Substitutions in a nanobody against a thioesterase

The target is 4-hydroxybenzoyl-CoA thioesterase from Bacteroidota, or possibly one domain of it.

Target sequence: MKRFEYFHTVTFEETNVVGNVYFSNYVKWQGTCREHFLLEKTPQVLQDMENGLALVTLGCSCNYVGELHAFDKVLIAMYLISISQNKLKLKFEYFRGENIVAQGTHEIGFFTRKEERLHPTHIPEYIVSELSFYTLAE

Starting nanobody binder, numbered sequentially along the chain: QVQLVEYGGGSVQAGGYLRLSCVASGSTSGVKLMGWYRQAPGKERELVASINNLGKAEYADSVKGRFTISRDNAKNTVYLQMNSLKPEDTAVYYCAADKFGPVVRRYWGQGTQVTVSS

Folding the sequences together gives this model.
Amino acid sequence: MKRFEYFHTVTFEETNVVGNVYFSNYVKWQGTCREHFLLEKTPQVLQDMENGLALVTLGCSCNYVGELHAFDKVLIAMYLISISQNKLKLKFEYFRGENIVAQGTHEIGFFTRKEERLHPTHIPEYIVSELSFYTLAE
Amino acid sequence: QVQLVEYGGGSVQAGGYLRLSCVASGSTSGVKLMGWYRQAPGKERELVASINNLGKAEYADSVKGRFTISRDNAKNTVYLQMNSLKPEDTAVYYCAADKFGPVVRRYWGQGTQVTVSS
């Protein structure tokens, strides 16, 4: 099994007055990780977005089981767990060293914009192709 | 259901070569990735090589440059050409297929023994 890995160093501004990472940053990091994947593995997506392709976040979740603090190095691992029609679902695992500190999900819908309206569209095959290496299969 | 059958295992001396094949049958619509795993006695099953439906391949570092994965879509078959074999390549080799859907599901073959003697 292969996973897409994104490394992030926690900044001071991402923490709260108690000193741990404010909860919403974990979801922000889901967005950052997927965008690194898209740019690194599927840069054609930029051209398709100029031509009307829209990626819409349909939902996300995060469950917190450990804490992160300023300057901790966090590994964010991303997997494909579901794909059907115009939607895909990603799983995220968050590590400090070898310890899992959070996990979450992230659902993306694919649309094309025509005349100010969004219409469901098939996920581009080049995206499916790259994601096929990063599955968490049952 | 996806059924996978491996062929081509056997014994060979170090430095030799083998070619494995895996034939997929059944409900193969939605299979987007096929590949080879191996498991030596007392070790965990590890990915060796994979190839997606567009023909892009990825390899474990330990086999890169020696093994080549390829596919024949007309025959629903995936091949593993194993060159410059080493005793460390001795394992049961399993074909795997990932079928996409509401749950990504992995299917396994029964495995074929590859033995490389020094």
């Amino acid at each position: 099994m292969k996973r897409f890995e994104y490394f992030h160093t926690v900044t001071f501004e991402e923490t709260n007055v108690v000193g741990n990472v404010y909860f919403s940053n974990y979801v922000k990091w889901q967005g950052t990780c997927r965008e690194h994947f898209l740019l690194e593995k599927t840069p054609q997506v930029l051209q398709d977005m100029e031509n009307g392709l829209a990626l819409v976040t349909l939902g996300c979740s995060c469950n917190y089981v450990g804490e992160l603090h300023a300057f901790d190095k966090v590994l964010i691992a991303m997997y494909l767990i579901s794909i059907s029609q115009n939607k895909l679902k990603l799983k995220f695992e968050y590590f400090r060293g070898e310890n899992i500190v959070a996990q979450g999900t992230h659902e993306i819908g694919f649309f094309t914009r025509k005349e100010e309206r969004l219409h469901p569209t098939h996920i581009p095959e080049y995206i499916v192709s790259e994601l096929s290496f990063y599955t968490l299969a049952e | 259901q996806v059924q996978l059958v491996e062929y081509g295992g056997g014994s060979v001396q170090a430095g030799g070569y083998l070619r494995l094949s895996c034939v997929a049958s059944g409900s193969t619509s939605g299979v987007k990735l096929m590949g080879w795993y191996r498991q030596a006695p007392g070790k965990e099953r590890e990915l060796v090589a994979s190839i997606n439906n567009l023909g892009k391949a990825e390899y474990a570092d330990s086999v890169k440059g020696r093994f080549t994965i390829s596919r024949d879509n007309a025959k629903n078959t995936v091949y593993l050409q194993m060159n410059s074999l080493k005793p460390e390549d001795t394992a049961v080799y399993y074909c795997a297929a990932d079928k996409f859907g509401p749950v990504v599901r992995r299917y396994w073959g029964q495995g074929t023994q590859v033995t490389v003697s020094s």

All structures and binding effects described here are computed, not measured.

The first mutant is K56N/R106T. In CDR2, K56 forms a salt bridge with target E130 and rests against F133. In CDR3, R106 contacts the target's C-terminal loop at T135, A137 and E138. Carrying K56N/R106T, the binder is predicted to be severely impaired relative to the starting design, which remains the running best. No reliable bound structure emerges. Shortening both side chains and removing their charges may weaken both anchors, though either substitution could be responsible.

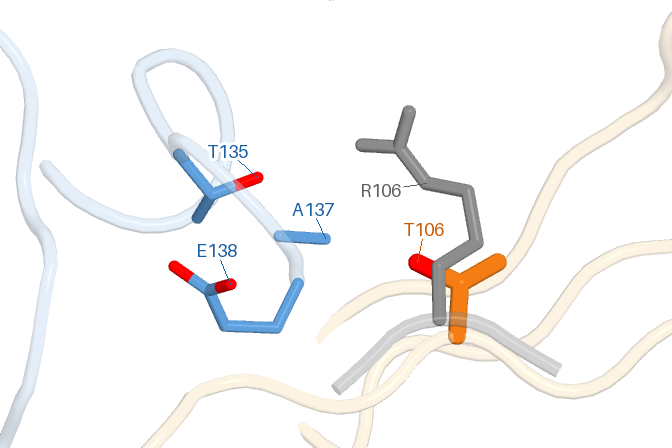
R106T beside target T135, A137 and E138, with the old side chain gray, the new one orange and target residues blue. Dashes in these pictures mark polar contacts in a single prediction; the discussion ignores those that don't recur across predictions.

Next is N52R/G101H. N52 in CDR2 hydrogen-bonds to target S129, including its backbone, and lies against F133. G101 in CDR3 makes a backbone hydrogen bond with the target's strand at I83. N52R/G101H appears to impair predicted binding greatly and is dropped. Its placement on the target is uncertain. Both new side chains are larger and may crowd places where the binder approaches closely.

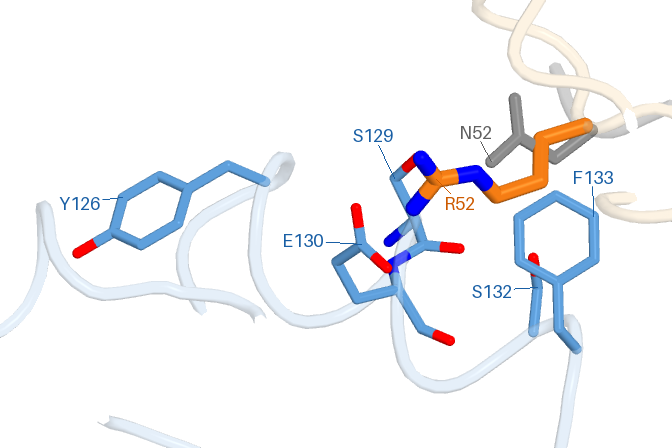
N52R, laid onto the earlier design's pose, near target S129, E130 and F133.

In E58Q/F100T, the CDR2 residue E58 starts out salt-bridged to target K2 and touching F133, while F100 in CDR3 covers target L80, I83, V128, S132 and T135. In the prediction, this variant seems to bind about as strongly as the running best, and it is not kept. Q58 still touches K2 and F133, without the salt bridge, and T100 reaches only I83. Neither the charge nor the ring looks essential, although a new salt bridge from binder K32 to target E125 may compensate.

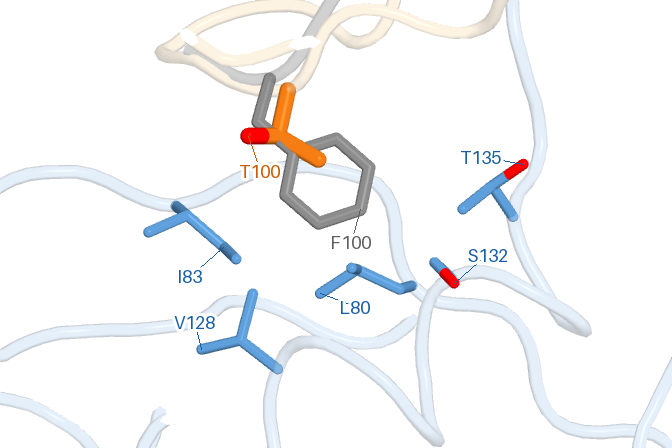
F100T with target L80, I83, V128, S132 and T135.

L54R/G101F changes L54 in CDR2, which leans on target E125 and S129, and G101, the backbone partner of target I83. The variant's predicted affinity decreases sharply, so it is discarded. R54 lies against Y126 and S129 and forms no salt bridge with E125. F101 touches I83 and S84 but lacks the backbone bond. Disturbed pairing with the strand is a plausible cause, but R54 may contribute.

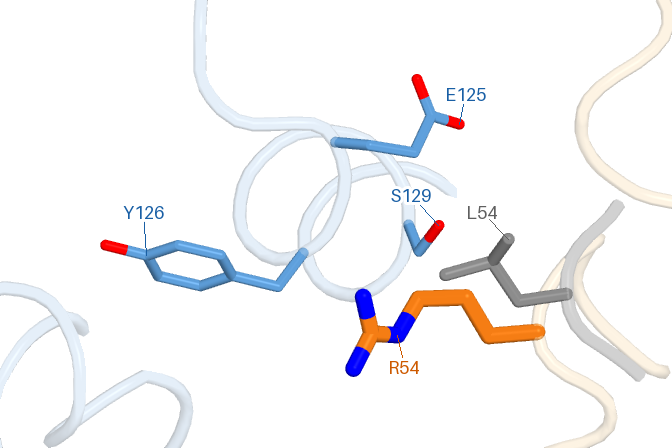
L54R with target E125, Y126 and S129.

G101K alters that same partner of target I83 on its own. Carrying G101K, the binder is modelled as far weaker than the running best, which stands. K101 finds no stable contact, and neighboring P102 loses its hydrogen bond to target S82. Glycine can adopt backbone angles that other residues resist, and CDR3 may need that freedom to meet the strand.

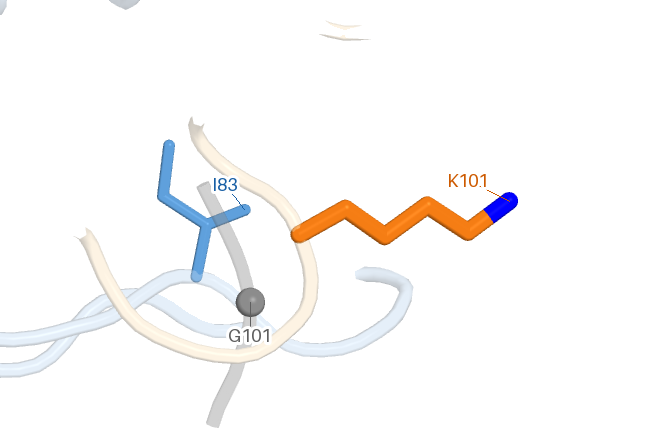
G101K beside target I83.

N52D swaps an amide for a similarly sized carboxylate where the binder meets target S129 and F133. N52D appears to impair binding heavily in the prediction and is set aside. No dependable complex is obtained, yet added bulk cannot be the reason. Aspartate cannot donate a hydrogen bond to a backbone carbonyl as asparagine can, and its charge may be unwelcome near target E130.

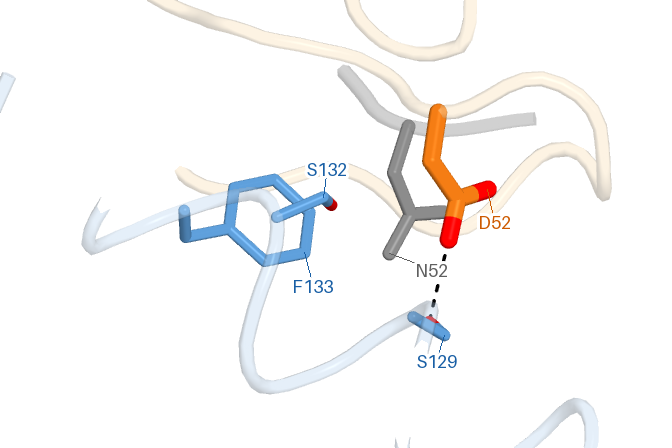
N52D with target S129, S132 and F133.

N52E/K56F replaces both N52, bonded to target S129, and K56, paired with target E130; each also touches F133. It seems that this variant binds far less strongly than the running best, as computed, and it is rejected. The binding geometry is again unresolved. Adding an acid while removing a lysine probably makes CDR2 a poor match for E130, though the two effects cannot be separated.

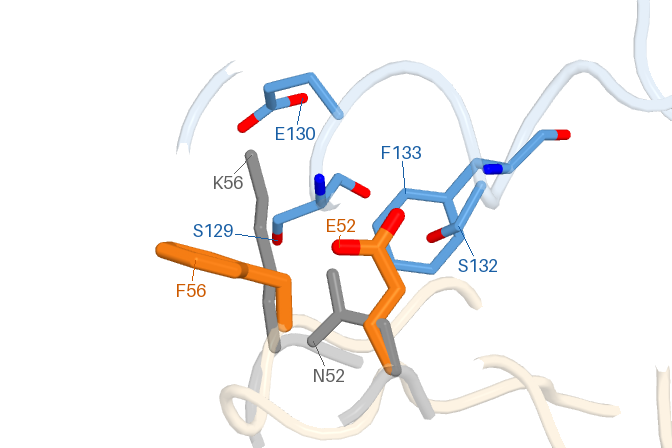
N52E/K56F, laid onto the earlier design's pose, near target S129, E130 and F133.

K32Y/F100L involves K32 in CDR1, which only grazes target E125, V128 and S132, and F100, which spans the patch around target I83 and V128. The variant's predicted affinity increases, and it becomes the running best. Y32 hydrogen-bonds to E125 and lies along E125, V128 and S129, while L100 keeps contact with I83 and S132. Binder N53 also gains a hydrogen bond to target S129. Tyrosine may suit this helix by offering both a flat surface and a polar tip, but the gain belongs to the pair.

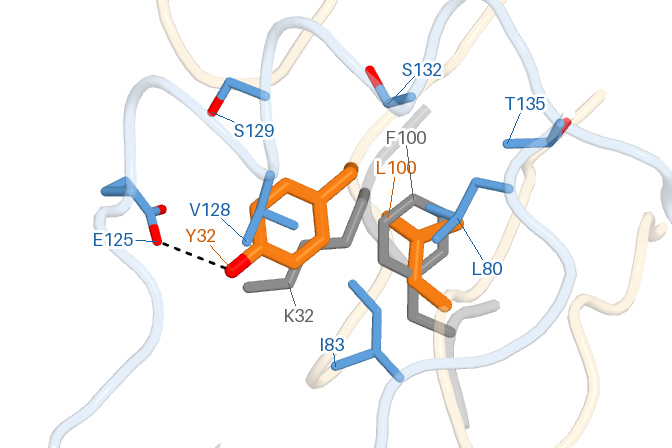
K32Y/F100L with target I83, E125, V128, S129 and S132.

G101W puts a large ring at the position whose backbone bonds to target I83. Carrying G101W, the binder is predicted to be impaired relative to the running best, and the glycine stays. W101 rests on I83, but the backbone bond disappears, as does the bond from binder P102 to target S82. Tryptophan costs less than lysine did, albeit in a different background, so loop shape likely matters more than size alone.

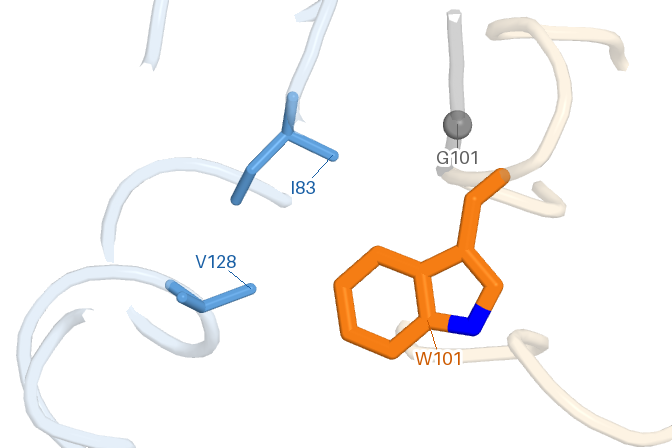
G101W with target I83 and V128.

L33P changes a CDR1 leucine that sits against target M1, S132 and F133. L33P appears to improve predicted binding and joins K32Y/F100L in the running best. P33 keeps M1 and S132 but gives up F133, which binder S50 now touches. Framework residue L47 gains contact with target M1, and Y32 shifts toward S132. The compact, rigid proline may steady the loop and let its neighbors settle closer to the target.

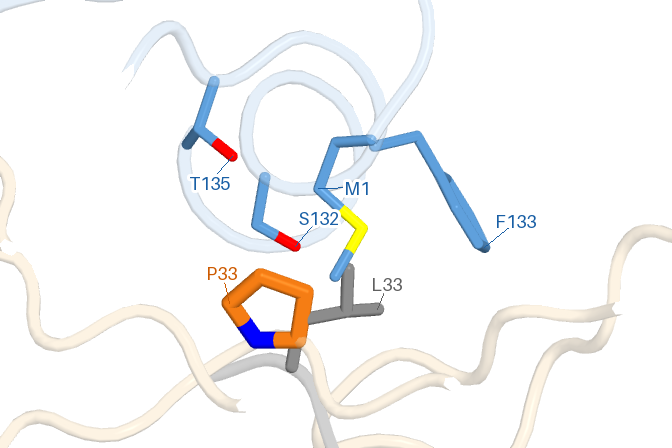
L33P with target M1, S132, F133 and T135.

Y32D/P33G replaces Y32, which touches target E125, V128 and S132, and P33, which touches M1 and S132. The model suggests that this variant binds less strongly than the running best, so it is dropped. D32 hydrogen-bonds to S129 and S132, G33 scarcely reaches the target, and binder N53 loses its bonds to E125 and S129. A looser loop or an acid near E125 could account for the decline.

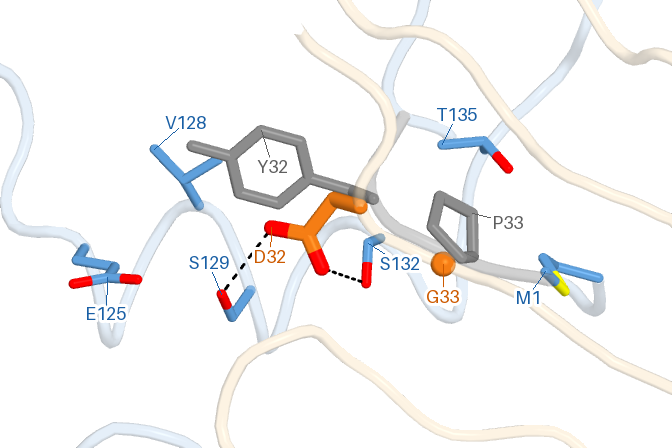
Y32D/P33G with target M1, E125, V128, S129 and S132.

S29Y/P33L changes S29 in CDR1, which has no lasting target contact, and restores leucine in place of the proline against target M1 and S132. The variant's computed affinity decreases, and it is not retained. Y29 stays clear of the target. L33 regains F133, while the binder's L47 and S50 lose M1 and F133, respectively. This reverses the rearrangement seen with L33P, making the loss of proline the likelier cause.

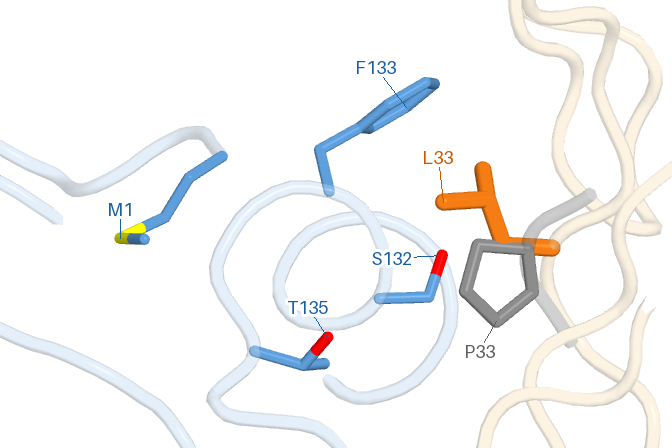
P33L with target M1, S132, F133 and T135.

Y32R/N52D alters Y32, hydrogen-bonded to target E125, and N52, which holds the backbone of target S129 and touches F133. Carrying both, the binder is expected to be much weaker than the running best, which is unchanged. R32 makes a salt bridge with E125 and D52 still bonds to S129, but the bond to its backbone is gone, along with binder N53's hydrogen bonds. N52D was very damaging alone, so it probably dominates here despite the new charge pair.

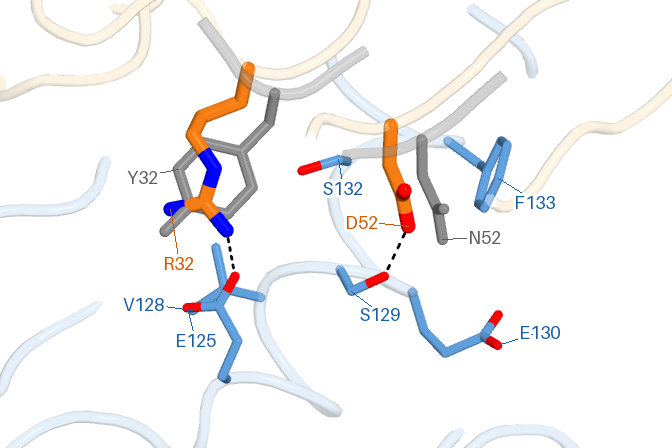
Y32R/N52D with target E125, S129, E130 and F133.

N53Y replaces the CDR2 asparagine that hydrogen-bonds to target E125 and S129. N53Y appears to impair modelled binding and is left behind. Y53 merely brushes E125, and binder Y32 no longer lies against that residue. A short amide seems able to bridge these polar groups on the helix in a way that a long aromatic side chain cannot.

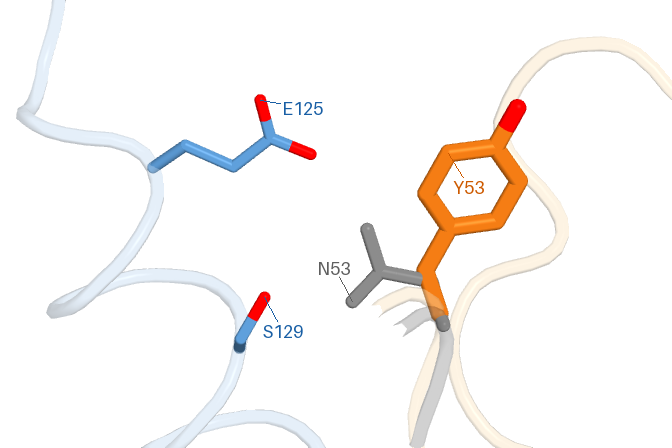
N53Y with target E125 and S129.

D98T changes a CDR3 aspartate that hydrogen-bonds to target T135 and touches M1. It seems that the D98T variant binds less strongly than the running best in the prediction, so D98 is kept. T98 touches T135 without the hydrogen bond, and binder P33 and L47 both lose M1. The carboxylate probably helps hold the target's two terminal segments against the binder.

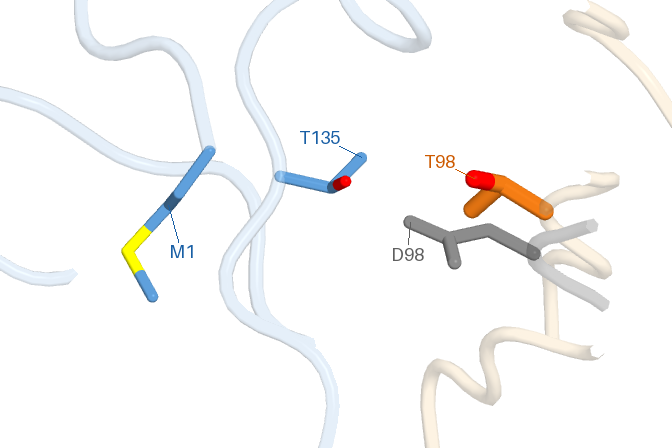
D98T with target M1 and T135.

N52R/L100F changes N52, at target S129 and F133, and L100, which now only skims the patch around target I83 and V128. The variant's predicted affinity falls steeply, and it is discarded. No trustworthy bound arrangement is found. Phenylalanine was accommodated at position 100 in the starting design, so suspicion falls on arginine, which can donate hydrogen bonds but is probably too long for the asparagine's place.

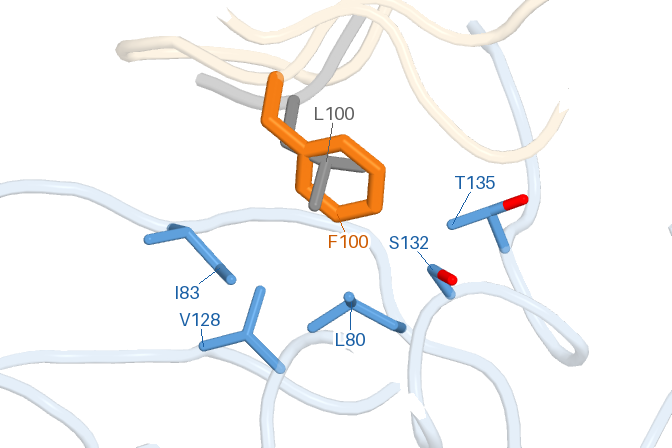
L100F, laid onto the earlier design's pose, near target L80, I83, V128, S132 and T135.

I51N alters a CDR2 residue in only marginal contact with target F133. Carrying I51N, the binder is predicted to be impaired relative to the running best, and isoleucine stays. N51 is just as peripheral, so its own contacts do not explain the result. Binder Y32 loses target E125 and V104 loses target L136, hinting at an indirect effect. This isoleucine usually faces a nanobody's core, where a polar replacement could unsettle the loops.

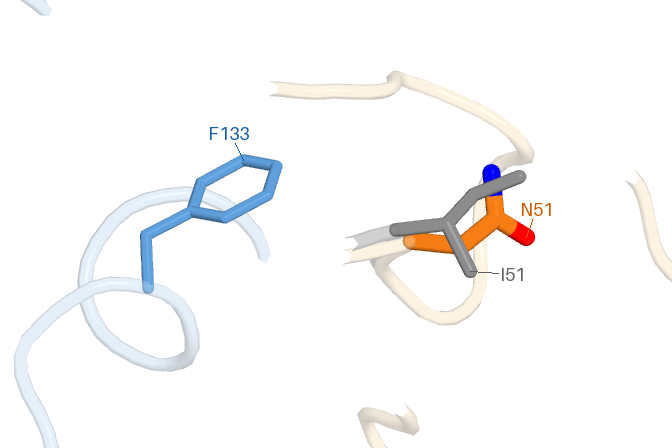
I51N beside target F133.

Y32L/E58S replaces Y32, on target E125, V128 and S132, and E58, which pairs with target K2 and touches F133. Y32L/E58S appears to have little effect on predicted binding and is not adopted. L32 only grazes V128 and S132, whereas S58 hydrogen-bonds to K2 and keeps F133. Unless the substitutions offset each other, neither the tyrosine nor the salt bridge is indispensable, which cautions against crediting Y32 alone for the earlier gain.

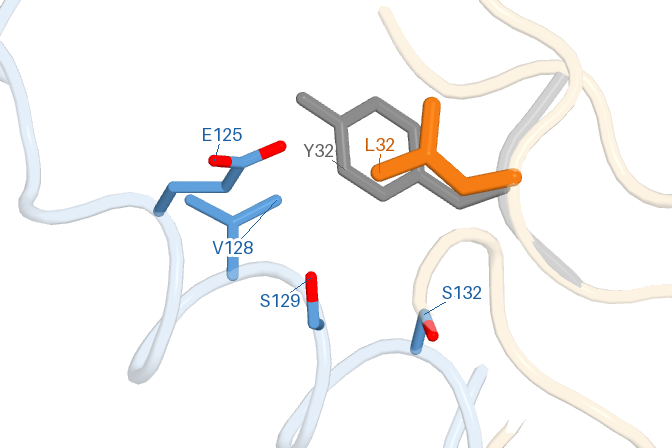
Y32L with target E125, V128, S129 and S132.

The best design overall is K32Y/L33P/F100L, which has a confidently modelled interface and is predicted to bind far better than the starting design.

Final sequence: QVQLVEYGGGSVQAGGYLRLSCVASGSTSGVYPMGWYRQAPGKERELVASINNLGKAEYADSVKGRFTISRDNAKNTVYLQMNSLKPEDTAVYYCAADKLGPVVRRYWGQGTQVTVSS

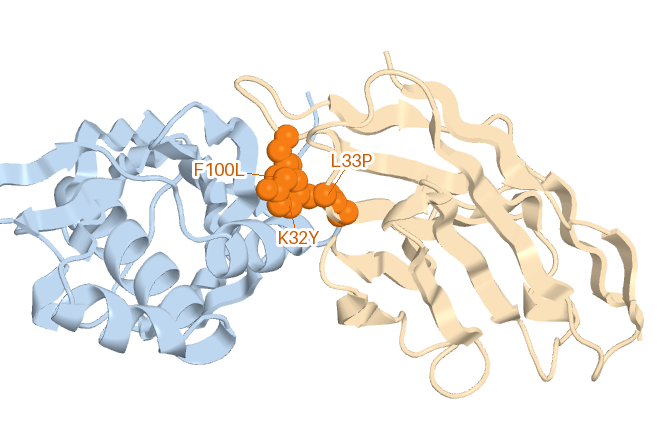
The final complex, with the target pale blue, the binder pale orange and side chains that differ from the start shown as orange spheres.

Along the target helix from E125 to F133, the predictions favor short, neutral amides at binder positions 52 and 53, with N52 bonded to the backbone of S129. They support keeping K56 opposite target E130, although it was only changed alongside other residues. At the target strand, they favor glycine at binder position 101, allowing backbone hydrogen bonds from G101 and P102 to I83 and S82. At the target's termini, they favor the binder's compact P33 against M1 and its acidic D98 bonded to T135. Binder V104 and R106 line the C-terminal loop, though neither was tested alone, and a hydrophobic I51 seems to provide support from behind.

Binder positions 32, 58 and 100 look more permissive. Y32 with L100 is a favored pair, and neutral polar residues can stand in for E58 in the combinations tried. The predictions argue against charged residues at 52, a bulky ring at 53, a polar residue at 51 and any of the side chains tried at 101, especially where a new contact comes at the expense of a hydrogen bond to the target's backbone.